Interviewer: What is the target?

Designer: Acylphosphatase from Leptospirillum ferrooxidans. The site is mainly an exposed β-strand with its neighboring strands and helix.

Interviewer: The target sequence is: MMSETPSGRPHFPTTAVTESIIVSGHVHGVGYRAFVLSHALRLGLWGKVRNQEDKTVLVVVSGLPDAIDQLVLELQKGPFGSRVDCVLRTSLGVAGEQSGPFVIDRDL

The starting 75-residue minibinder is: QEYEIDYDAKDKSFHIIVRENGTPKIFRVIPLGTGDRTAETAAKLIVKFARKRKLGPTIKKDEVLARLRKLRESQ

Folding the sequences together gives this model.
């Protein structure tokens, strides 16, 4: 995959957006959050992932829509030992200015 | 009955469309299994999320489940 090429930056064509994504299934205690972090970083996304009291995983993610779509494909697979039953996506609109990498939210 | 459920084959998901003051809110649900357990899990998730976001119409789990089952049968 060639990455630098001609024009350098984009121009902007596409506005970053934020989505709230909830993953249900057997997704606690199986390394799911680390799995999400790894793929989000690889895809240039920012946001956070955390476990929820109802045993789902919440991902709040911002970035280009195509990159978020790619993350969702990985979320459907999950790491070894997981079982993903459903992925619920909800758009939260245009992302604001963001800085900092994607993180695991430590507040459970 | 203030919401619609459609299937979008392009993104392989069910879209639940809830209108709040004329503005649509769209939830995209990707079910990853077969059978009633997956439909029930999706319905529970939709209802819980809608209640947390305080969406206008009251969405009932059994109604969502019935609609998801009908859509799957017509696929």
């Amino acid at each position: 995959m060639m990455s630098e090429t001609p024009s350098g930056r984009p121009h902007f064509p596409t506005t970053a957006v934020t989505e709230s994504i909830i993953v249900s299934g057997h997704v606690h205690g199986v390394g799911y959050r680390a799995f999400v972090l790894s793929h989000a970083l690889r895809l240039g996304l920012w946001g956070k992932v955390r476990n929820q009291e109802d045993k789902t995983v919440l991902v709040v993610v911002s970035g280009l829509p195509d990159a978020i779509d790619q993350l969702v494909l990985e979320l459907q697979k999950g790491p070894f030992g997981s079982r993903v039953d459903c992925v619920l996506r909800t758009s939260l609109g245009v992302a604001g200015e963001q800085s900092g990498p994607f993180v695991i939210d430590r507040d459970l | 009955q203030e919401y619609e459920i459609d299937y979008d084959a392009k993104d392989k998901s069910f879209h639940i469309i809830v209108r709040e003051n004329g503005t649509p809110k769209i939830f995209r649900v990707i079910p990853l299994g077969t059978g009633d357990r997956t439909a029930e899990t999706a319905a529970k998730l939709i209802v819980k999320f809608a209640r947390k976001r305080k969406l206008g119409p009251t969405i009932k789990k059994d109604e969502v489940l019935a609609r998801l089952r009908k859509l799957r049968e017509s696929q």

How do they meet?

Designer: Binder residues 28, 30 and 32 form backbone hydrogen bonds with target Arg89, Val87 and Asp85, while the binder's helix covers target Ile22 and Leu88. All structures and binding effects here are computed, so however believable, they remain unmeasured.

Interviewer: What happens with R28D and L32Y?

Designer: Binder Arg28 lies against target Arg89 and forms a salt bridge with Glu19; binder Leu32, in a loop, touches target Gln76, Val84 and Asp85. The pair is predicted to destabilize the complex severely, leaving no reliable pose. Aspartate might repel Glu19, though the mutations aren't separated here.

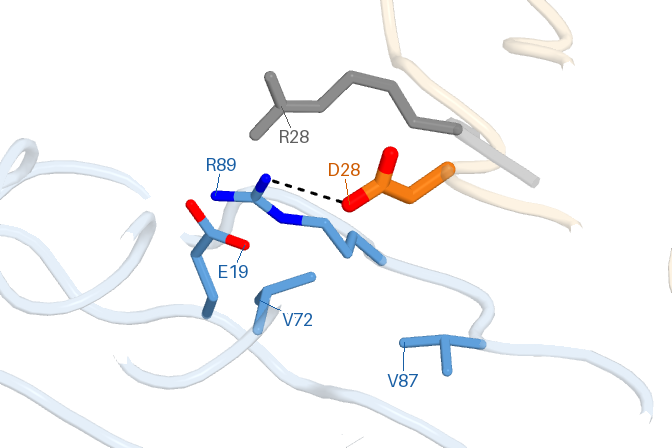
R28D near target Glu19 and Arg89, with the old side chain gray, the new one orange and target residues blue. Throughout, dashed lines are the polar contacts of just the one model drawn; a bond that most other predictions lack is treated as absent in the text.

Interviewer: And A42W?

Designer: Ala42, in the binder's helix, just grazes target Cys86. Tryptophan is predicted to destabilize the complex, and the binder's placement becomes uncertain. The large ring probably lacks room.

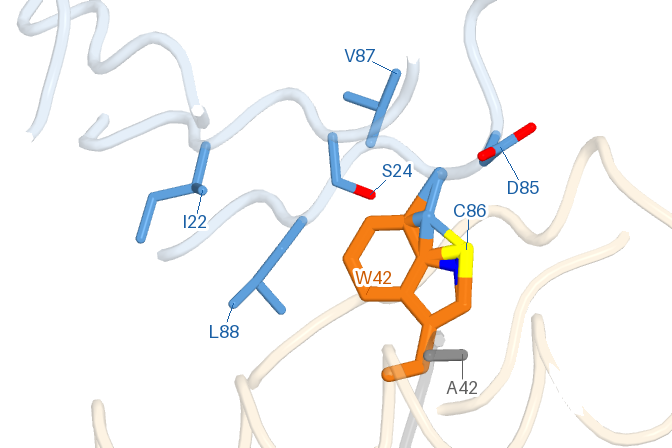
A42W with target Ile22, Asp85, Cys86 and Leu88.

Interviewer: What about I30T?

Designer: Ile30, on the binder's pairing strand, rests against target Gln76 and Val87. This mutation is predicted to stabilize the complex and gives the new working design. Threonine keeps only the backbone bond to Val87, while binder Val29 gains target Leu88 and binder Leu32 loses its packing on Asp85. A smaller, strand-friendly residue may let the strands settle together.

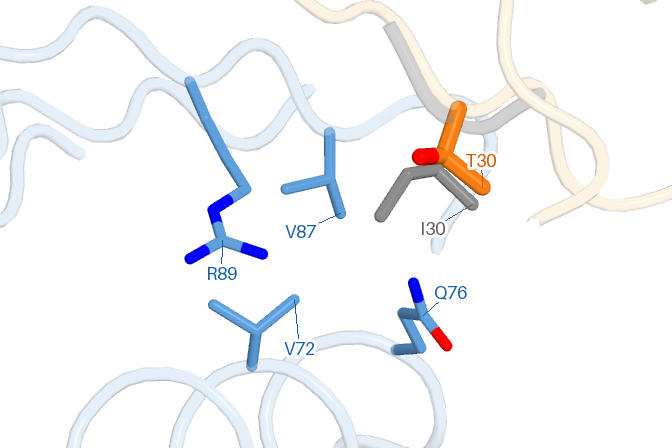
I30T with target Val72, Gln76, Val87 and Arg89.

Interviewer: How do L32Y and L45I compare with that?

Designer: Binder Leu32 touches target Gln76 and Val84; Leu45, in the binder's helix, covers target Ile22, Cys86 and Leu88. Predicted stability is essentially unchanged, so neither stays. Tyrosine hydrogen-bonds to Gln76 and spreads along the target strand, while isoleucine loses Ile22. These effects may cancel, but tyrosine's being tolerated points to R28D as the earlier problem.

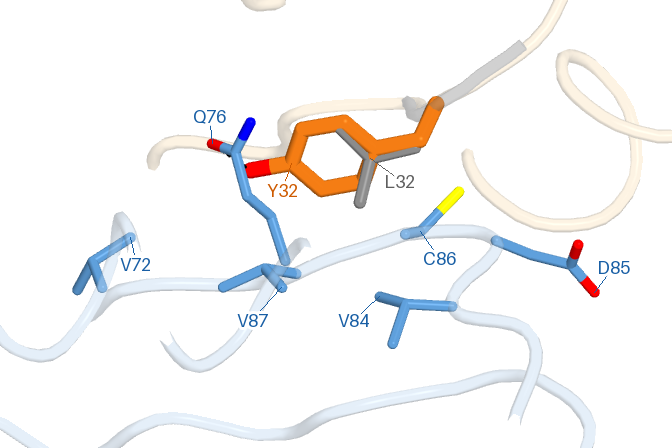
L32Y with target Gln76 and Val84 through Val87.

Interviewer: And V29I with T30L?

Designer: Binder Val29 contacts target Leu88, and Thr30 has its backbone bond to target Val87. Together they are predicted to destabilize the complex. Isoleucine keeps Leu88 and leucine adds target Val87 and Arg89, but binder Phe49 loses target Ile22. Extra bulk on the strand may shift the binder.

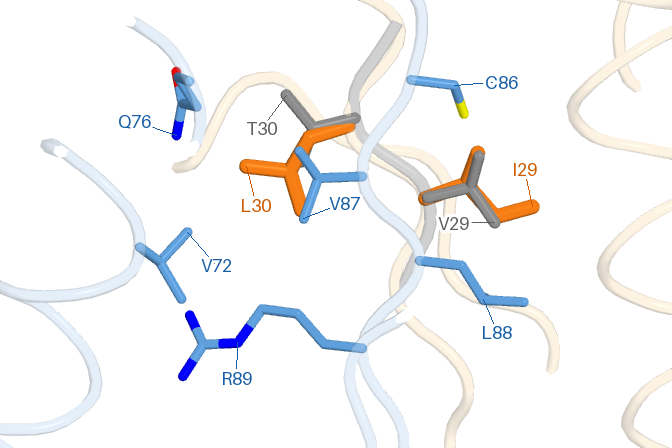
V29I and T30L with target Gln76, Val87, Leu88 and Arg89.

Interviewer: What do L32M and F49T do?

Designer: Binder Leu32 meets target Gln76 and Val84, and the helix's Phe49 spans target Ile22, Leu88 and Thr90. The prediction shows no real change in stability, and the working design stands. Methionine adds Asp85, threonine retains only Leu88, and binder Arg53 hydrogen-bonds to target Ser20. The aromatic ring seems dispensable, unless those gains mask its loss.

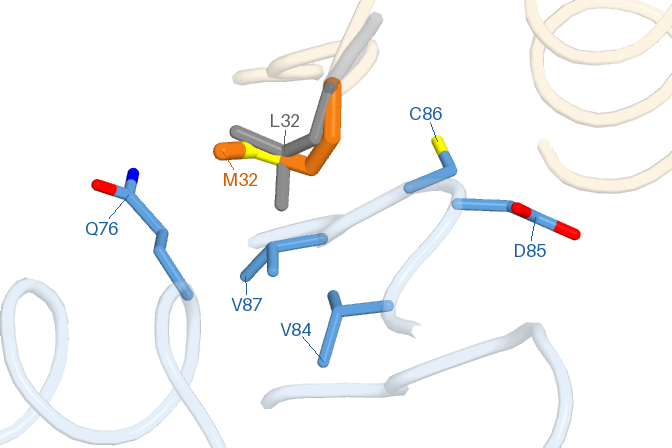
L32M with target Gln76, Val84 and Asp85.

Interviewer: What about I26Y and K48Q?

Designer: Ile26, on the binder's strand, brushes target Thr90; Lys48, in its helix, forms a salt bridge with target Asp54. The pair is predicted to stabilize the complex, and both join the working design. Tyrosine only skims Thr90 and Ser91, and glutamine gives up the salt bridge. Binder Phe27 gains target Leu88, and binder Thr41 replaces Leu45 against target Cys86. That repacking may help, but neither mutation can be credited alone.

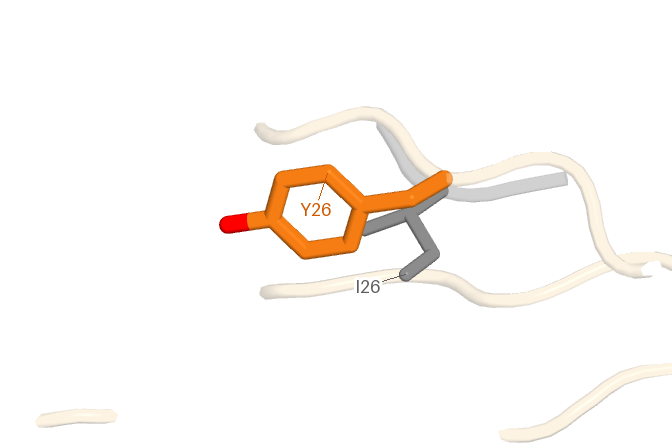
I26Y, with no target residue close enough to be drawn.

Interviewer: And F27Y with R37W?

Designer: Phe27, on the binder's strand, lies over target Leu88 and Thr90. Arg37, in its helix, sits near the like-charged target Arg83. This round is predicted to destabilize the complex greatly. Tyrosine keeps both contacts, tryptophan finds no lasting partner, and binder Val29 and Leu45 leave Leu88, despite new contacts elsewhere. Either mutation might disturb the packing around that leucine.

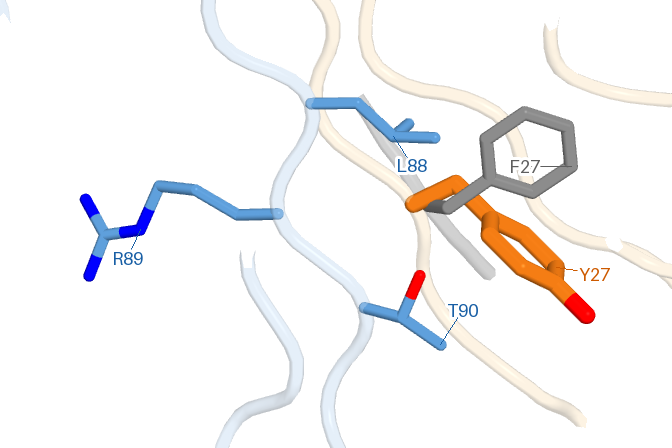
F27Y with target Leu88, Arg89 and Thr90.

Interviewer: How about P31I and A42G?

Designer: Binder Pro31 lightly touches target Asp85 and Cys86, and Ala42 also grazes Cys86. The combination is predicted to destabilize the complex, although isoleucine now rests on Cys86 and glycine remains near it. Proline may shape the strand's end, and glycine tends to weaken helices.

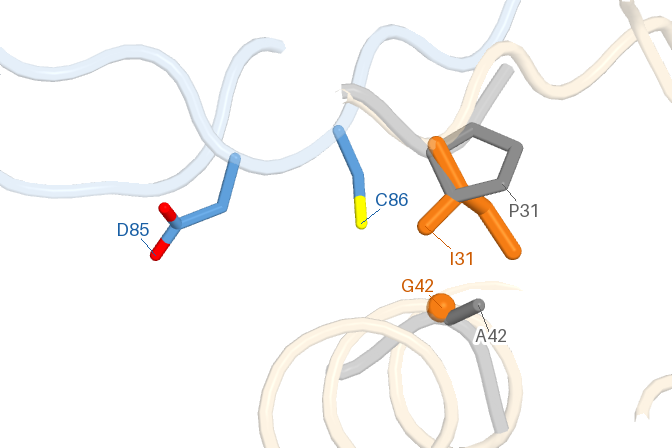
P31I and A42G with target Asp85 and Cys86.

Interviewer: And P31L alone?

Designer: Starting from the same light contacts of binder Pro31, leucine is predicted to destabilize the complex. It still only brushes target Asp85 and Cys86, while binder Leu45 loses target Leu88. This supports the idea that proline's backbone restraint matters.

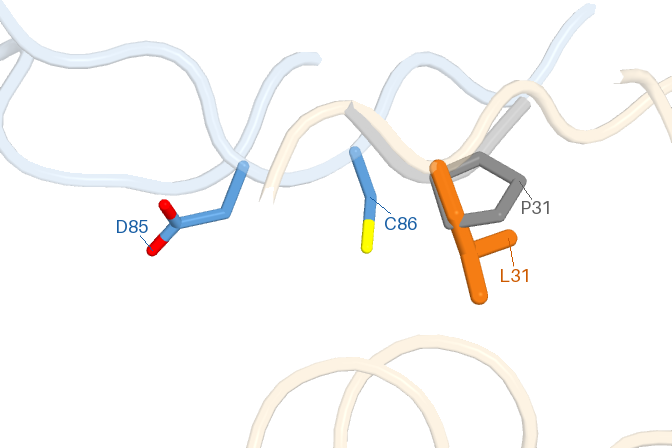
P31L with target Asp85 and Cys86.

Interviewer: What does V29S do?

Designer: Binder Val29 sits against target Leu88. Serine is predicted to destabilize the complex sharply, and no dependable pose emerges. Being small and polar, it probably sacrifices both hydrophobic packing and valine's preference for strands.

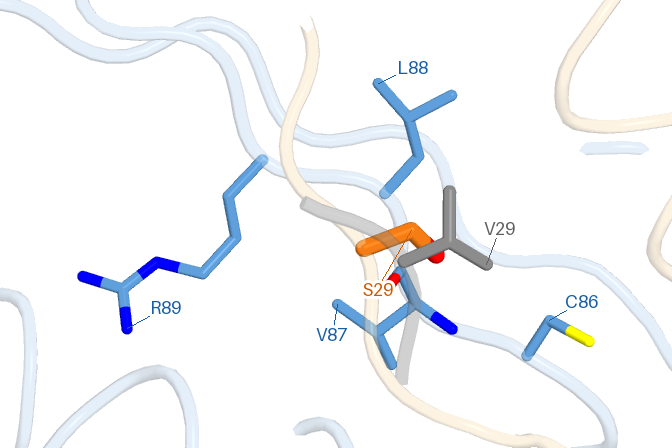
V29S overlaid on the working design's pose, with target Cys86 through Arg89.

Interviewer: And T30Y with L45V?

Designer: Binder Thr30 bonds through its backbone to target Val87, and Leu45 covers target Leu88. These mutations are predicted to destabilize the complex heavily. Tyrosine reaches target Val72, Gln76, Val87 and Arg89, valine keeps Leu88, and binder Thr41 loses target Cys86. Bulk at position 30 again looks unhelpful, though valine, a poor helix former, could share the blame.

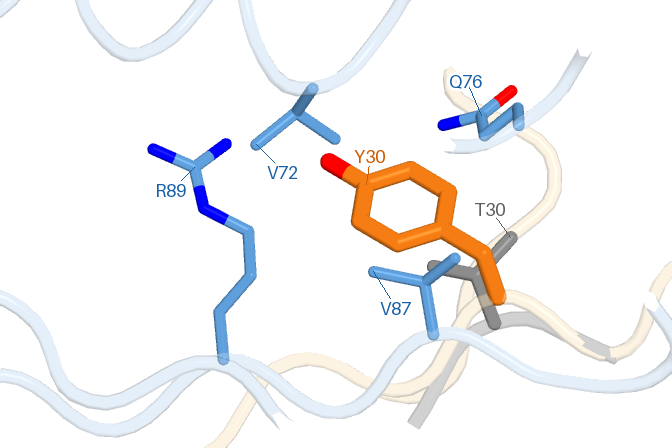
T30Y with target Val72, Gln76, Val87 and Arg89.

Interviewer: What about V29K and T41V?

Designer: Binder Val29 contacts target Leu88, and the helix's Thr41 contacts target Cys86. The pair is predicted to destabilize the complex drastically, with no trustworthy placement. A charge against Leu88 is the likelier cause, given the serine result, but T41V has no separate test.

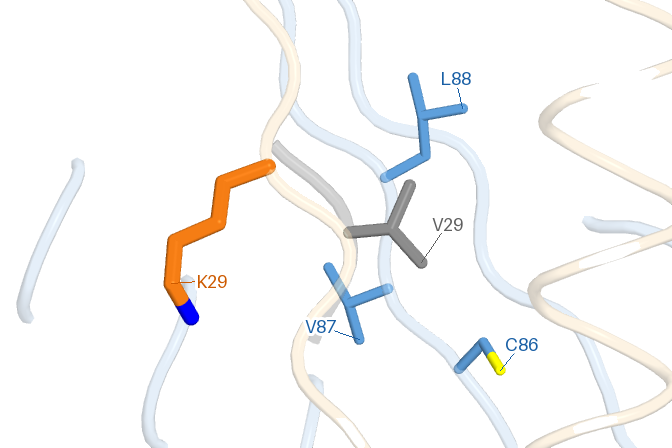
V29K overlaid on the working design's pose, with target Cys86, Val87 and Leu88.

Interviewer: How does A42W fare in the current working design?

Designer: Binder Ala42 still just reaches target Cys86. Here tryptophan is predicted to destabilize the complex strongly. It merely skims target Asp85, while binder Thr41 loses Cys86 and Leu45 loses target Leu88. The ring probably pries the helix away.

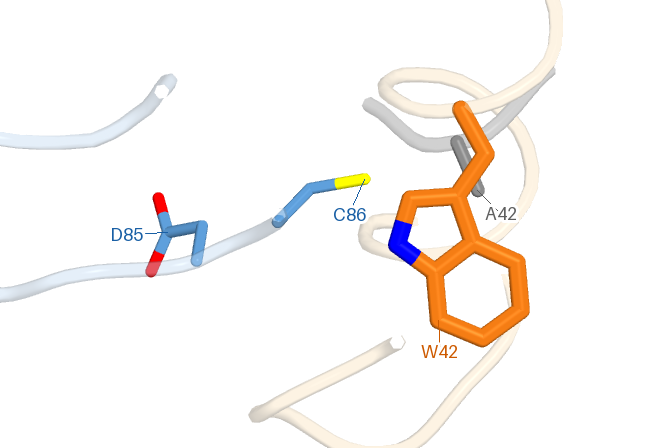
A42W with target Asp85 and Cys86.

Interviewer: And L45E?

Designer: Binder Leu45 rests on target Leu88. Glutamate is predicted to destabilize the complex profoundly, and the pose is unresolved. Burying a carboxylate against this hydrophobic patch would likely cost hydration with little in return.

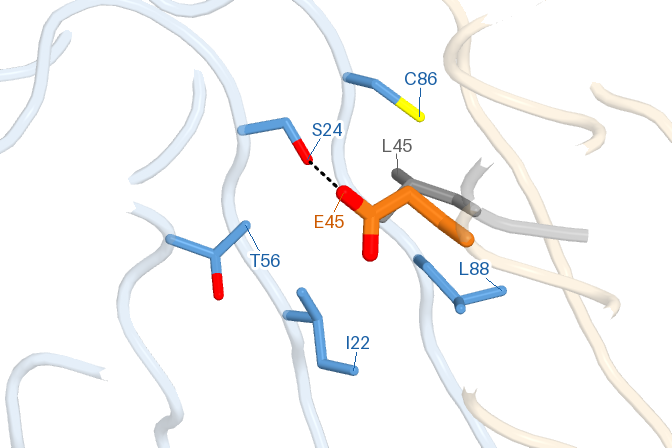
L45E with target Ile22, Ser24, Cys86 and Leu88.

Interviewer: What about L32V and R53H?

Designer: Binder Leu32 now meets target Gln76, Val84 and Asp85, and the helix's Arg53 grazes target Thr90. Predicted stability hardly moves, so neither is kept. Valine preserves those contacts and the backbone bond, while histidine has no consistent partner. Position 32 appears accommodating and 53 peripheral.

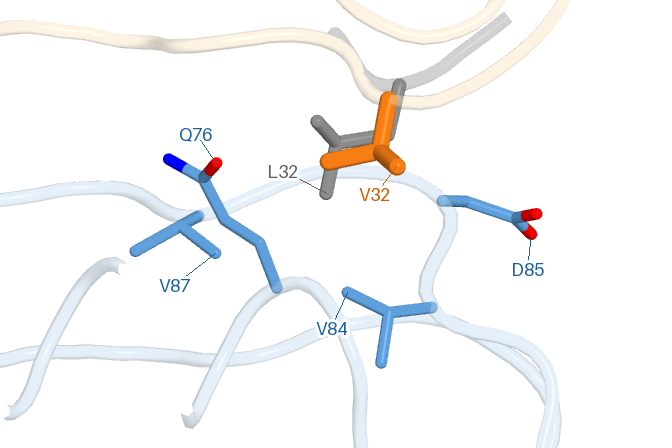
L32V with target Gln76, Val84, Asp85 and Val87.

Interviewer: And P24E with F49T?

Designer: Pro24, on the binder's strand, has no persistent target contact; binder Phe49 covers target Leu88 and Thr90. The pair is predicted to stabilize the complex, and both are kept. Glutamate makes no steady contact either, threonine retains Leu88, and binder Val29 gains target Cys86. The contacts explain little. Removing a strand proline may help, but F49T, earlier part of a neutral pair, could contribute in this setting.

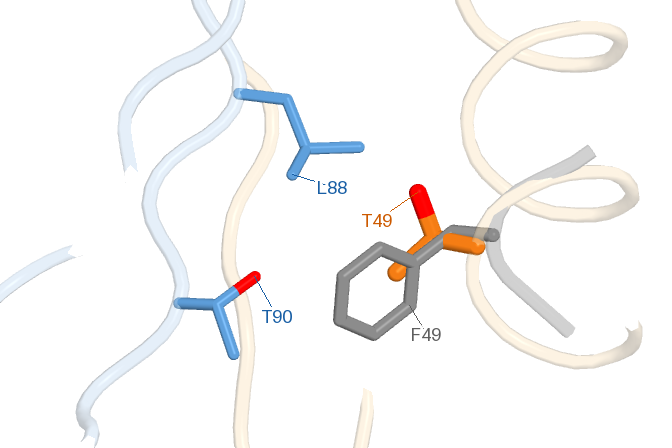
F49T with target Leu88 and Thr90.

Interviewer: Which design comes out best?

Designer: That one, carrying P24E, I26Y, I30T, K48Q and F49T. Together they are predicted to stabilize the complex greatly relative to the start, with a confidently modelled interface. Its sequence is: QEYEIDYDAKDKSFHIIVRENGTEKYFRVTPLGTGDRTAETAAKLIVQTARKRKLGPTIKKDEVLARLRKLRESQ

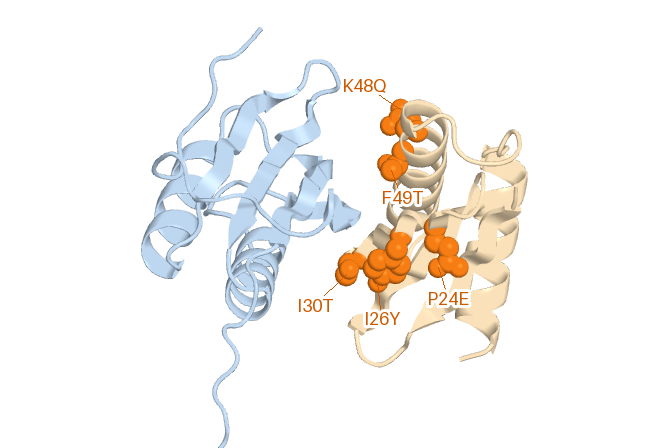
The whole final complex, target pale blue and binder pale orange, with side chains that differ from the start as orange spheres.

Interviewer: So what does this target want from a binder?

Designer: The predictions favor a paired strand, with binder positions 28, 30 and 32 bonding through the backbone to target Arg89, Val87 and Asp85. Target Leu88 is the hydrophobic center, enclosed by binder Phe27, Val29, Leu45 and Thr49, while Val29 and Thr41 cover target Cys86. Positions 29 and 45 do best with aliphatic side chains, 30 with a small threonine, 31 with proline and 42 with alanine. Position 32 appears to accept varied, largely hydrophobic residues, and 49 needs no ring.

Binder Arg28 and Arg37 seem worth keeping, the latter forming a salt bridge with target Asp85 in the final model, though each is changed only alongside another mutation. The predictions disfavor polar or charged groups at 29, an acid at 45, bulk at 42 and probably at 30, and added contacts that come at the expense of the packing around target Leu88.